# Designing a minibinder against an ATP-binding protein from Cyanophyceae

The binder covers a largely helical surface of this ATP-binding protein from Cyanophyceae, where exposed leucines lie among charged and polar side chains. The binder is a 71-residue minibinder that meets this surface with its second and third helices. All structures and binding outcomes described here come from computational prediction rather than measurement.

Target sequence, possibly one domain of the protein: MWLMYVVDVKDFEELKKLKTSIQFPSELKALENALGWFDQFKPSYVRQKVWLQCQLALAEGFTNAVRHAHKDLPEEVSIDVEVTLFPQRLELRIWDQGPPFDLEQRLIDLKQEMNPQSGGGRGIAILHKIADHLSYTRTDDNRNCLLIVKCYQELGKRDLKTFCKENVKESRLPIVRPME

Starting binder: SVEERIAEMIEEIERAARDEGREAVEEAFLGLLFVLIDLADEEDLSDEKIRKLFEKFLRAYLKVLAENDRQ

Predicted complex (target, then binder):
């Protein structure tokens, strides 16, 4: 019982917050590099299923930035990826430089479809299914940030969802329609 | 069985490539990756086998994405 842990202080420091980021060009060829970069941060205590979910979430989020957010932008426009590891959860952030987009409304629309269109929506639906919290918000630097939160243990999902609702103060930025 | 589920998803990818198009192939690959994630939750399966299969098909998926993005 008490012997459960004398925990090595170094082990606690290894489990402390890790925050690291890297920038990629806006092209799908860079995605393999992004996944390779991401994979090196896997904590030994994270279950394989959870890590595979995070890898797939990175792939889908990055693809969304390249194909949708940046579709009319040059490849020189960058994508920033940030990983933050907490003791009990991972936060993955992907910034794009595209126009504002209401992902939450898109998810609502997809849920209301009785027969989802083939060739659409599946990646977004998978992101929503994988993430314990998913948001896509306009930031003050005129970028969009896709936030994917994944708890390492499934039992914390309900508590994290409640926590996110109570502690998330981001409001949707008003979409300014300058000509209409 | 596990092998049968995987084989069925591979056949779906091949059918999409043969009869549908690039977007359908991408969606079929994504479906297979999701099935592999679900199988990673199975207590009787080797975590290493599922991880290797996932990495193999994830890499194949990325190649398809890159090829389709070429225009």
């Amino acid at each position: 019982m008490w012997l459960m842990y004398v925990v090595d202080v170094k082990d606690f420091e290894e489990l402390k917050k890790l925050k690291t980021s890297i920038q990629f060009p806006s092209e799908l060829k860079a995605l393999e590099n992004a996944l390779g970069w991401f994979d090196q941060f896997k904590p030994s205590y994270v279950r394989q299923k959870v890590w595979l979910q995070c890898q797939l979430a990175l792939a889908e989020g990055f693809t969304n930035a390249v194909r949708h957010a940046h579709k009319d932008l040059p490849e020189e426009v960058s994508i920033d990826v940030e990983v933050t590891l907490f003791p009990q959860r991972l936060e993955l952030r992907i910034w794009d430089q595209g126009p504002p987009f209401d992902l939450e409304q898109r998810l609502i629309d997809l849920k209301q479809e009785m027969n989802p269109q083939s060739g659409g929506g599946r990646g977004i639906a998978i992101l929503h299914k994988i993430a314990d919290h998913l948001s896509y918000t306009r930031t003050d630097d005129n970028r969009n940030c896709l936030l994917i939160v994944k708890c390492y243990q499934e039992l914390g999902k309900r508590d994290l969802k409640t926590f996110c609702k109570e502690n998330v103060k981001e409001s949707r930025l008003p979409i300014v329609r300058p000509m209409e | 069985s596990v092998e049968e589920r995987i084989a069925e998803m591979i056949e779906e990818i091949e059918r999409a490539a043969r009869d549908e198009g690039r977007e359908a192939v991408e969606e079929a690959f994504l479906g297979l990756l999701f099935v592999l994630i679900d199988l990673a939750d199975e207590e009787d399966l080797s975590d290493e086998k599922i991880r290797k299969l996932f990495e193999k098909f994830l890499r194949a998926y990325l190649k398809v994405l890159a090829e389709n993005d070429r225009q």

Each variant is made from the incumbent, the best design up to that point, and is compared with it.

## Around target Arg122 and Glu32

The first variant carries G31E in helix 2, and the result is a predicted loss. Binder Gly31 only grazes target Arg122, whereas the glutamate lies against it and forms a salt bridge. Binder Asp47 also gains a salt bridge to target Arg47. These apparently favorable contacts do not explain the loss, and the edit is dropped.

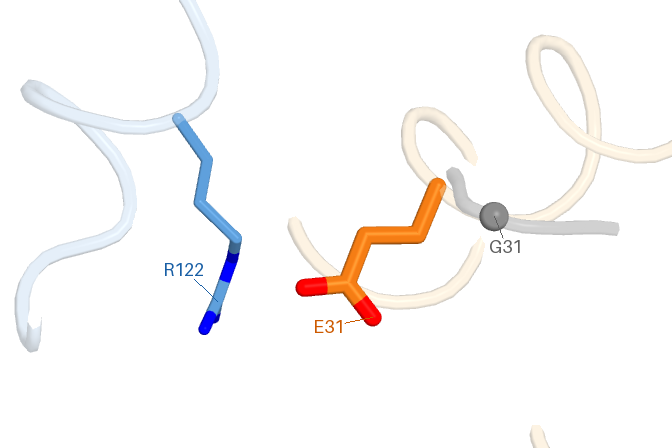
G31E beside target Arg122, with the old side chain in gray, the new one in orange and the target's residues in blue. Here and below, any dashes link polar atoms that lie close in one sampled model; the text follows the consensus of the predictions, so the two can differ.

With R59K in helix 3, the design ranks about the same. Binder Arg59 forms a salt bridge with target Glu32, which the shorter lysine hardly reaches. That pairing seems to contribute little, and the starting design remains the incumbent.

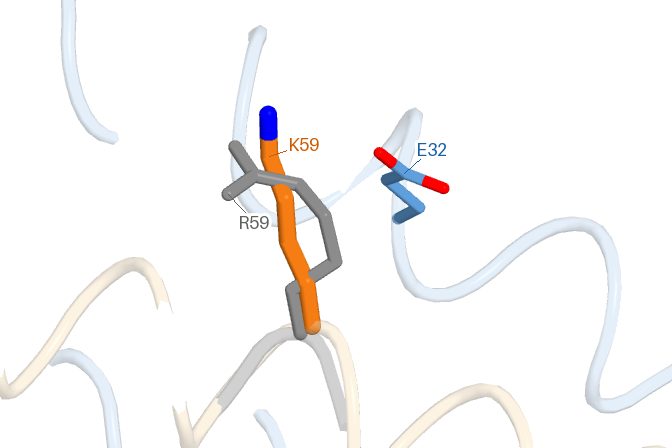
R59K with target Glu32.

## Helix 3 and the target's Leu28 to Leu35 stretch

I13L and L65M, made together, are expected to hurt. Binder position 13, in helix 1, has no lasting target contact with either side chain. Binder Leu65 brushes target Leu28, Leu31, Thr63 and Arg67, while methionine brushes only Leu28. Either the lost peripheral contacts or altered packing within the binder could be responsible, and neither edit is kept.

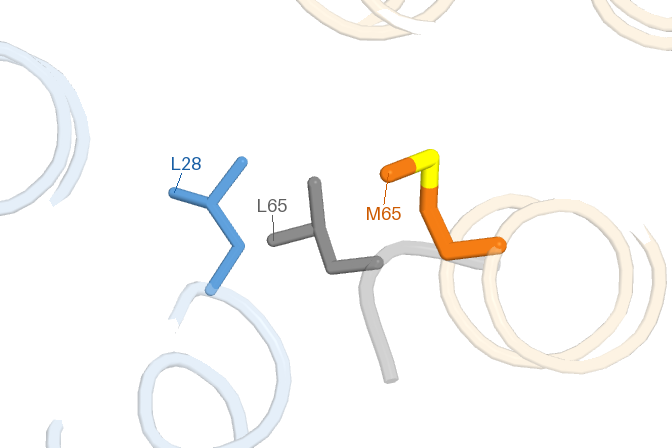
L65M near target Leu28, with the old binder laid onto the new pose.

Next comes L62A, and the modelled interface improves. Binder Leu62 rests on target Leu31, Glu32 and Leu35, and alanine retains only Glu32. Helix 2, however, picks up contacts: binder Arg22 with target Leu28, Glu27 with target Arg67, and Phe29 with target Leu31. The bulky leucine may have kept the neighboring helix from settling onto this stretch. The L62A design becomes the incumbent.

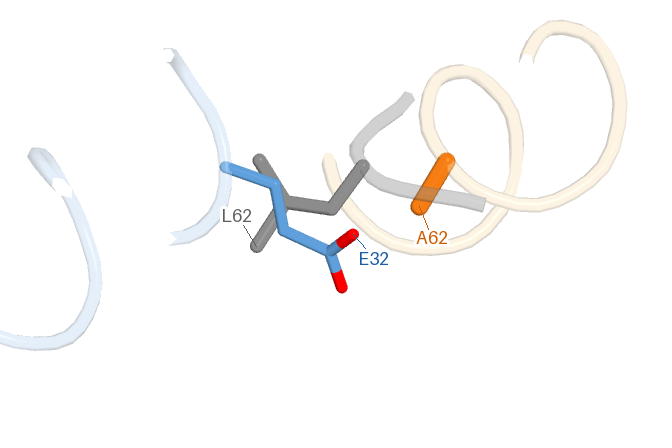
L62A and target Glu32, with the old binder superimposed on the new pose.

F54L brings a large predicted loss. In the incumbent, binder Phe54 sits against target Leu35 and Gln55; with leucine, the model finds no reliable placement for the binder. Leucine is also hydrophobic, so the size and flat shape of the ring probably matter here. Phe54 stays.

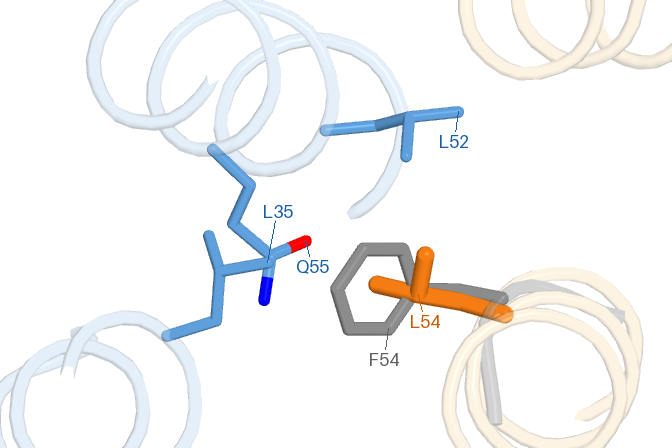
F54L among target Leu35, Leu52 and Gln55.

## The middle of helix 2 and its helix 3 neighbors

The D38Y variant ranks level with the incumbent. Neither aspartate nor tyrosine at this binder position holds a steady contact with the target, although the pose shifts. An aromatic ring seems to offer little without a surface to settle on, and the edit is not adopted.

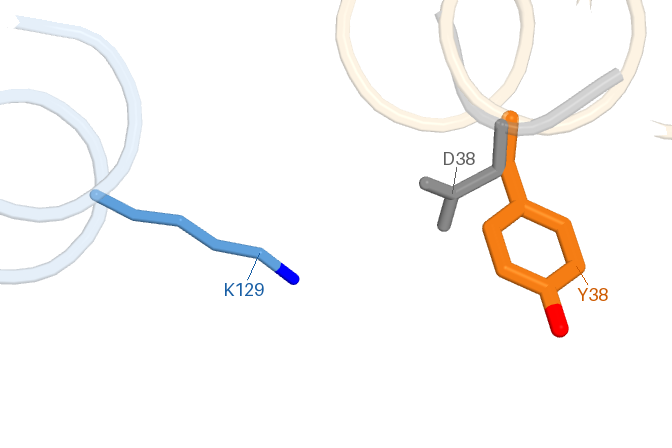
D38Y near target Lys129.

Pairing F34Y with L58F leaves predicted affinity essentially unchanged. Binder Tyr34 keeps the phenylalanine's packing on target Leu56 and Ile126, and its hydroxyl allows a hydrogen bond to target Lys129. Binder Phe58 touches target Glu32 and Leu35, as the leucine does. Meanwhile, binder Phe54 loses target Leu35, and binder Tyr61 loses both target Leu31 and a hydrogen bond to the backbone of target Leu28. Gains and losses may cancel, and the incumbent stands.

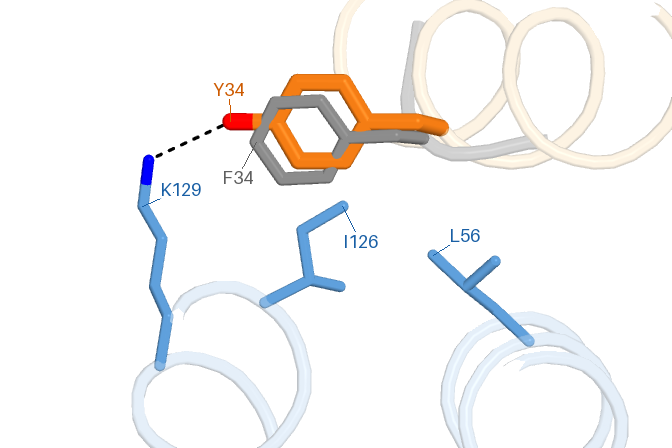
F34Y with target Leu56, Ile126 and Lys129.

When F29K is combined with F54Y, the modelled interface deteriorates sharply. Binder Phe29 had covered target Leu31 and Leu35, and Phe54 had met target Leu35 and Gln55, but the variant has no dependable pose. Lysine brings a charge to a hydrophobic patch, and tyrosine adds a hydroxyl that may be hard to accommodate. Either could be the cause, and both are discarded.

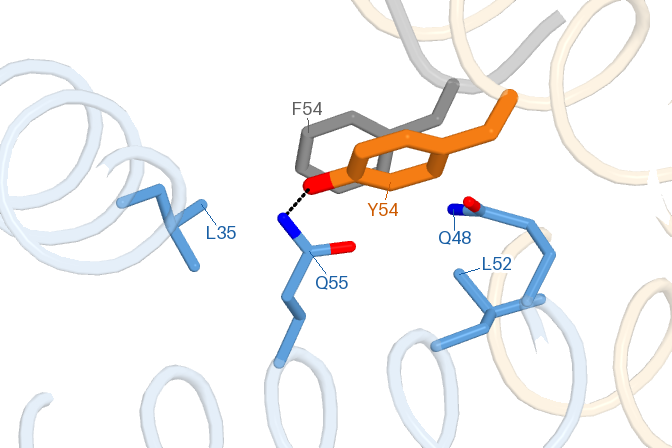
F54Y with target Leu35, Gln48, Leu52 and Gln55.

## The start of helix 2 and the length of helix 3

E14R together with E26T is expected to enhance affinity. Binder position 14, in helix 1, makes no steady target contact before or after. Binder Glu26 touches target Leu28, hydrogen-bonds to target Thr63 and forms a salt bridge with target Arg67, while threonine keeps only the Leu28 contact. Binder Glu23 also loses its salt bridge to Arg67, and binder Tyr61 its hydrogen bond to the Leu28 backbone.

The lost contacts do not account for a gain. A smaller, uncharged residue may suit the neighborhood of Leu28, or Arg14 may act through the binder's fold or overall charge. Neither edit can be credited alone, and both pass into the new incumbent.

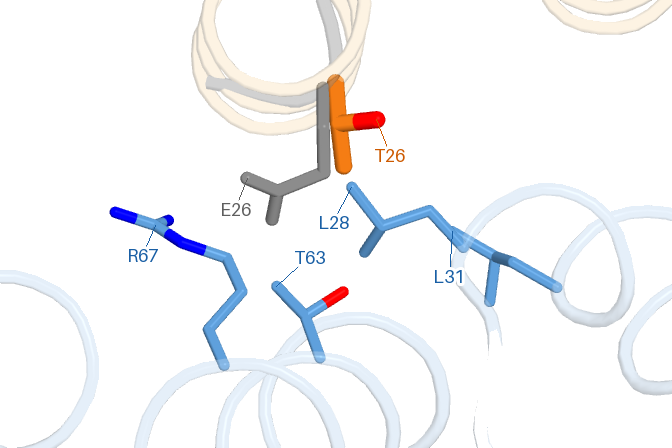
E26T with target Leu28, Leu31, Thr63 and Arg67.

A variant with R51K and L58F shows neither a predicted gain nor a loss. Binder Lys51 leans on target Gln48 just as the arginine does, and Phe58 keeps target Glu32 and Leu35. Binder Glu23 regains its salt bridge to target Arg67, and binder Asp69 gains packing on target Lys29. In exchange, binder Phe29 loses target Leu31, Phe54 loses target Leu35, and Leu65 loses target Lys29. The contacts appear merely redistributed, and neither edit is retained.

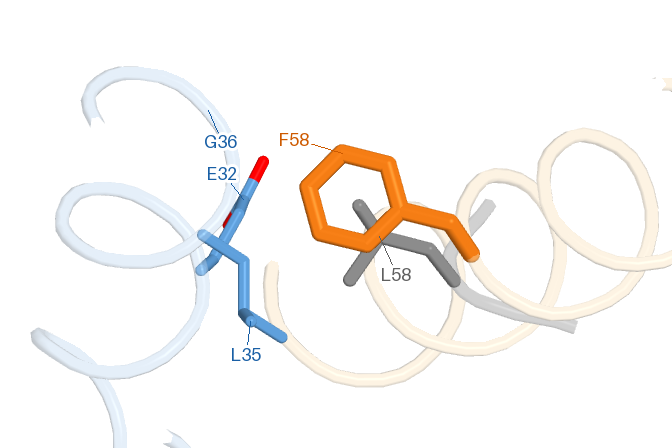
L58F beside target Glu32, Leu35 and Gly36.

## The target's Arg47 loop

D47K is expected to reduce affinity greatly. Binder Asp47, at the start of helix 3, nestles against target Arg47 and Gln48, with a salt bridge to the arginine and a hydrogen bond to the glutamine's backbone. With lysine, no convincing pose emerges. The charge reversal probably turns attraction into repulsion beside target Arg47 and Lys49, so Asp47 stays.

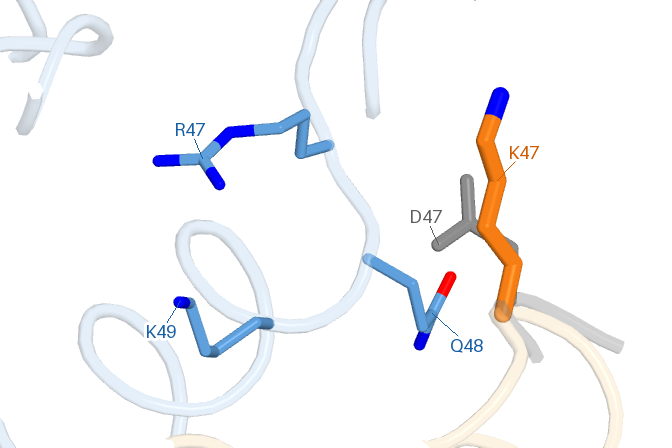
D47K with target Arg47, Gln48 and Lys49.

## Around target Glu60, Arg67 and Leu35

L30K with V35I makes no appreciable difference to the ranking. Binder Leu30 lies across target Ala59, Glu60 and Thr63. Lysine preserves that packing and adds a salt bridge to Glu60 and a hydrogen bond to Thr63, but puts its positive charge near target Arg67, which may offset the benefit. Binder position 35 has no steady target contact either way, and binder Phe34 loses touch with target Lys129. The incumbent is unchanged.

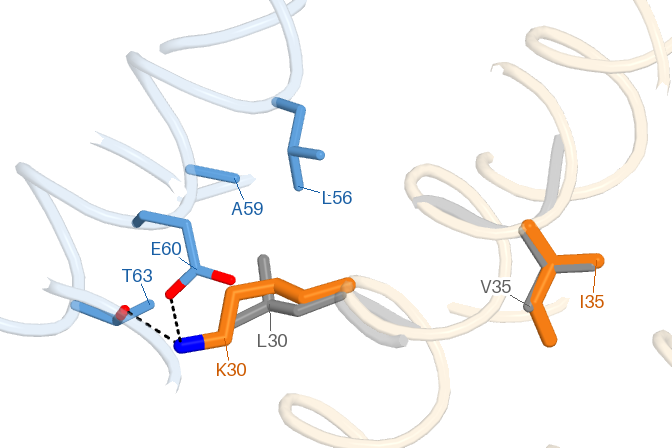
L30K and V35I, shown with target Leu56, Ala59, Glu60 and Thr63.

For E23V, the prediction is again neutral. Binder Glu23 only skims target Leu28 and Arg67. Valine makes closer contact with Arg67, while binder Glu27 loses its packing there. This looks like one contact traded for another at the rim, and the edit is left out.

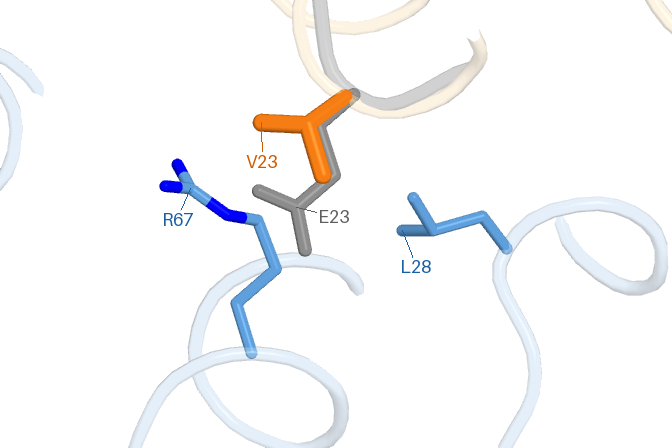
E23V with target Leu28 and Arg67.

L58F by itself ranks alongside the incumbent. Both side chains at this binder position touch target Glu32 and Leu35. Binder Glu23 gains target Arg67, but binder Phe29 loses target Leu31, Phe34 loses target Lys129, and Phe54 loses target Leu35. That last contact disappears in every variant containing L58F, suggesting that the larger ring competes with Phe54 for the same leucine. Leu58 is retained.

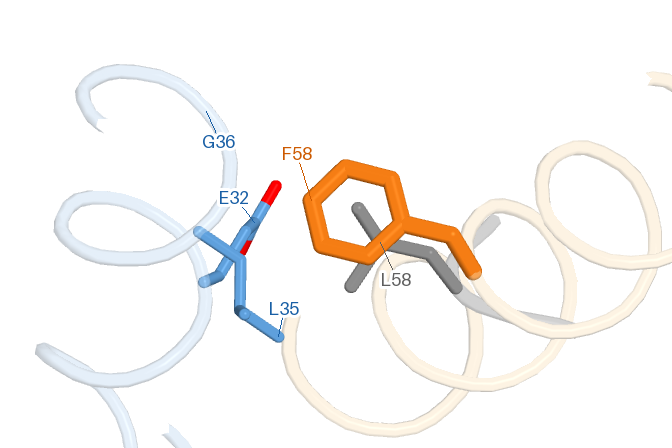
L58F alone, with target Glu32, Leu35 and Gly36.

## Helix 2 and the connecting loop

G31E returns alongside S46T, and the variant ranks far worse. Neither binder position 31 nor loop position 46 touches the target steadily, before or after, yet the pose shifts. Binder Leu30 gains target Arg122 and Ile126, and Ile37 gains target Lys49, while binder Arg22 and Thr26 leave target Leu28 and Glu27 comes away from target Arg67.

G31E was also unfavorable in the starting design, so glycine may allow a fit that glutamate disturbs. S46T could contribute too, perhaps by changing how helix 3 begins. Both edits are rejected.

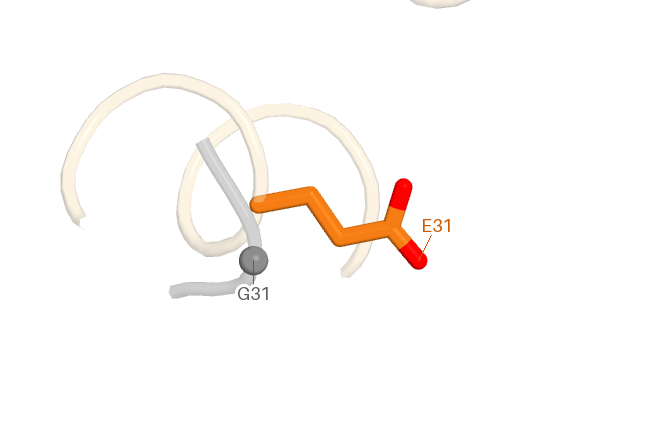
G31E with the old binder laid onto the new pose, and no target residue close enough to be drawn.

## What the target wants from a binder

The best design overall carries E14R, E26T and L62A. It ranks better than the start and has a confidently predicted interface.

Final binder: SVEERIAEMIEEIRRAARDEGREAVTEAFLGLLFVLIDLADEEDLSDEKIRKLFEKFLRAYAKVLAENDRQ

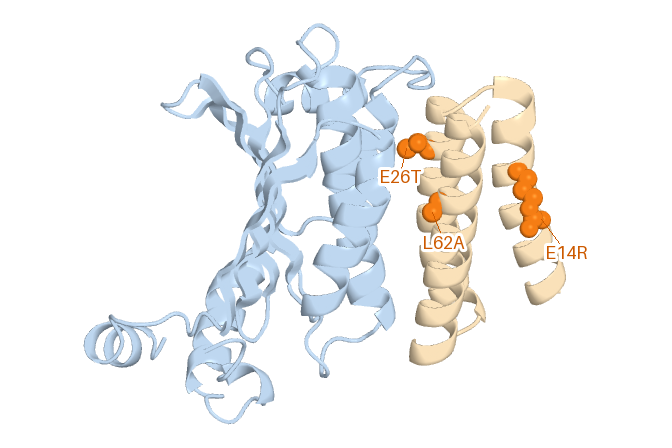
The whole final complex, with the target in pale blue, the binder in pale orange and side chains that differ from the start as orange spheres.

The predictions favor a hydrophobic center on the binder. Phe54 meets target Leu35 and Gln55, with Phe29, Leu58 and Tyr61 covering the target's Leu31 and Leu35 patch. Binder Leu33, Leu36, Ile37 and Ile50 cover target Leu52 and Leu56, although none of these binder positions was varied, and Phe34 extends to target Ile126.

At the edge, the predictions favor an acidic residue at binder position 47, facing target Arg47. Binder Glu27, Asp41 and Asp69 likewise pair with target Arg67, Lys49 and Lys29, though their importance is untested. Small alanine is preferred to leucine at binder position 62, and Thr26 is favored in combination with Arg14. Binder positions 23, 38, 58 and 59 tolerate the replacements tried.

The edits to avoid, by these predictions, are leucine at binder position 54, lysine at 47 and glutamate at 31, along with the pairs F29K with F54Y and I13L with L65M. Extra salt bridges and hydrogen bonds do not reliably improve the ranking, and the fit of both helices against the target appears to count for more.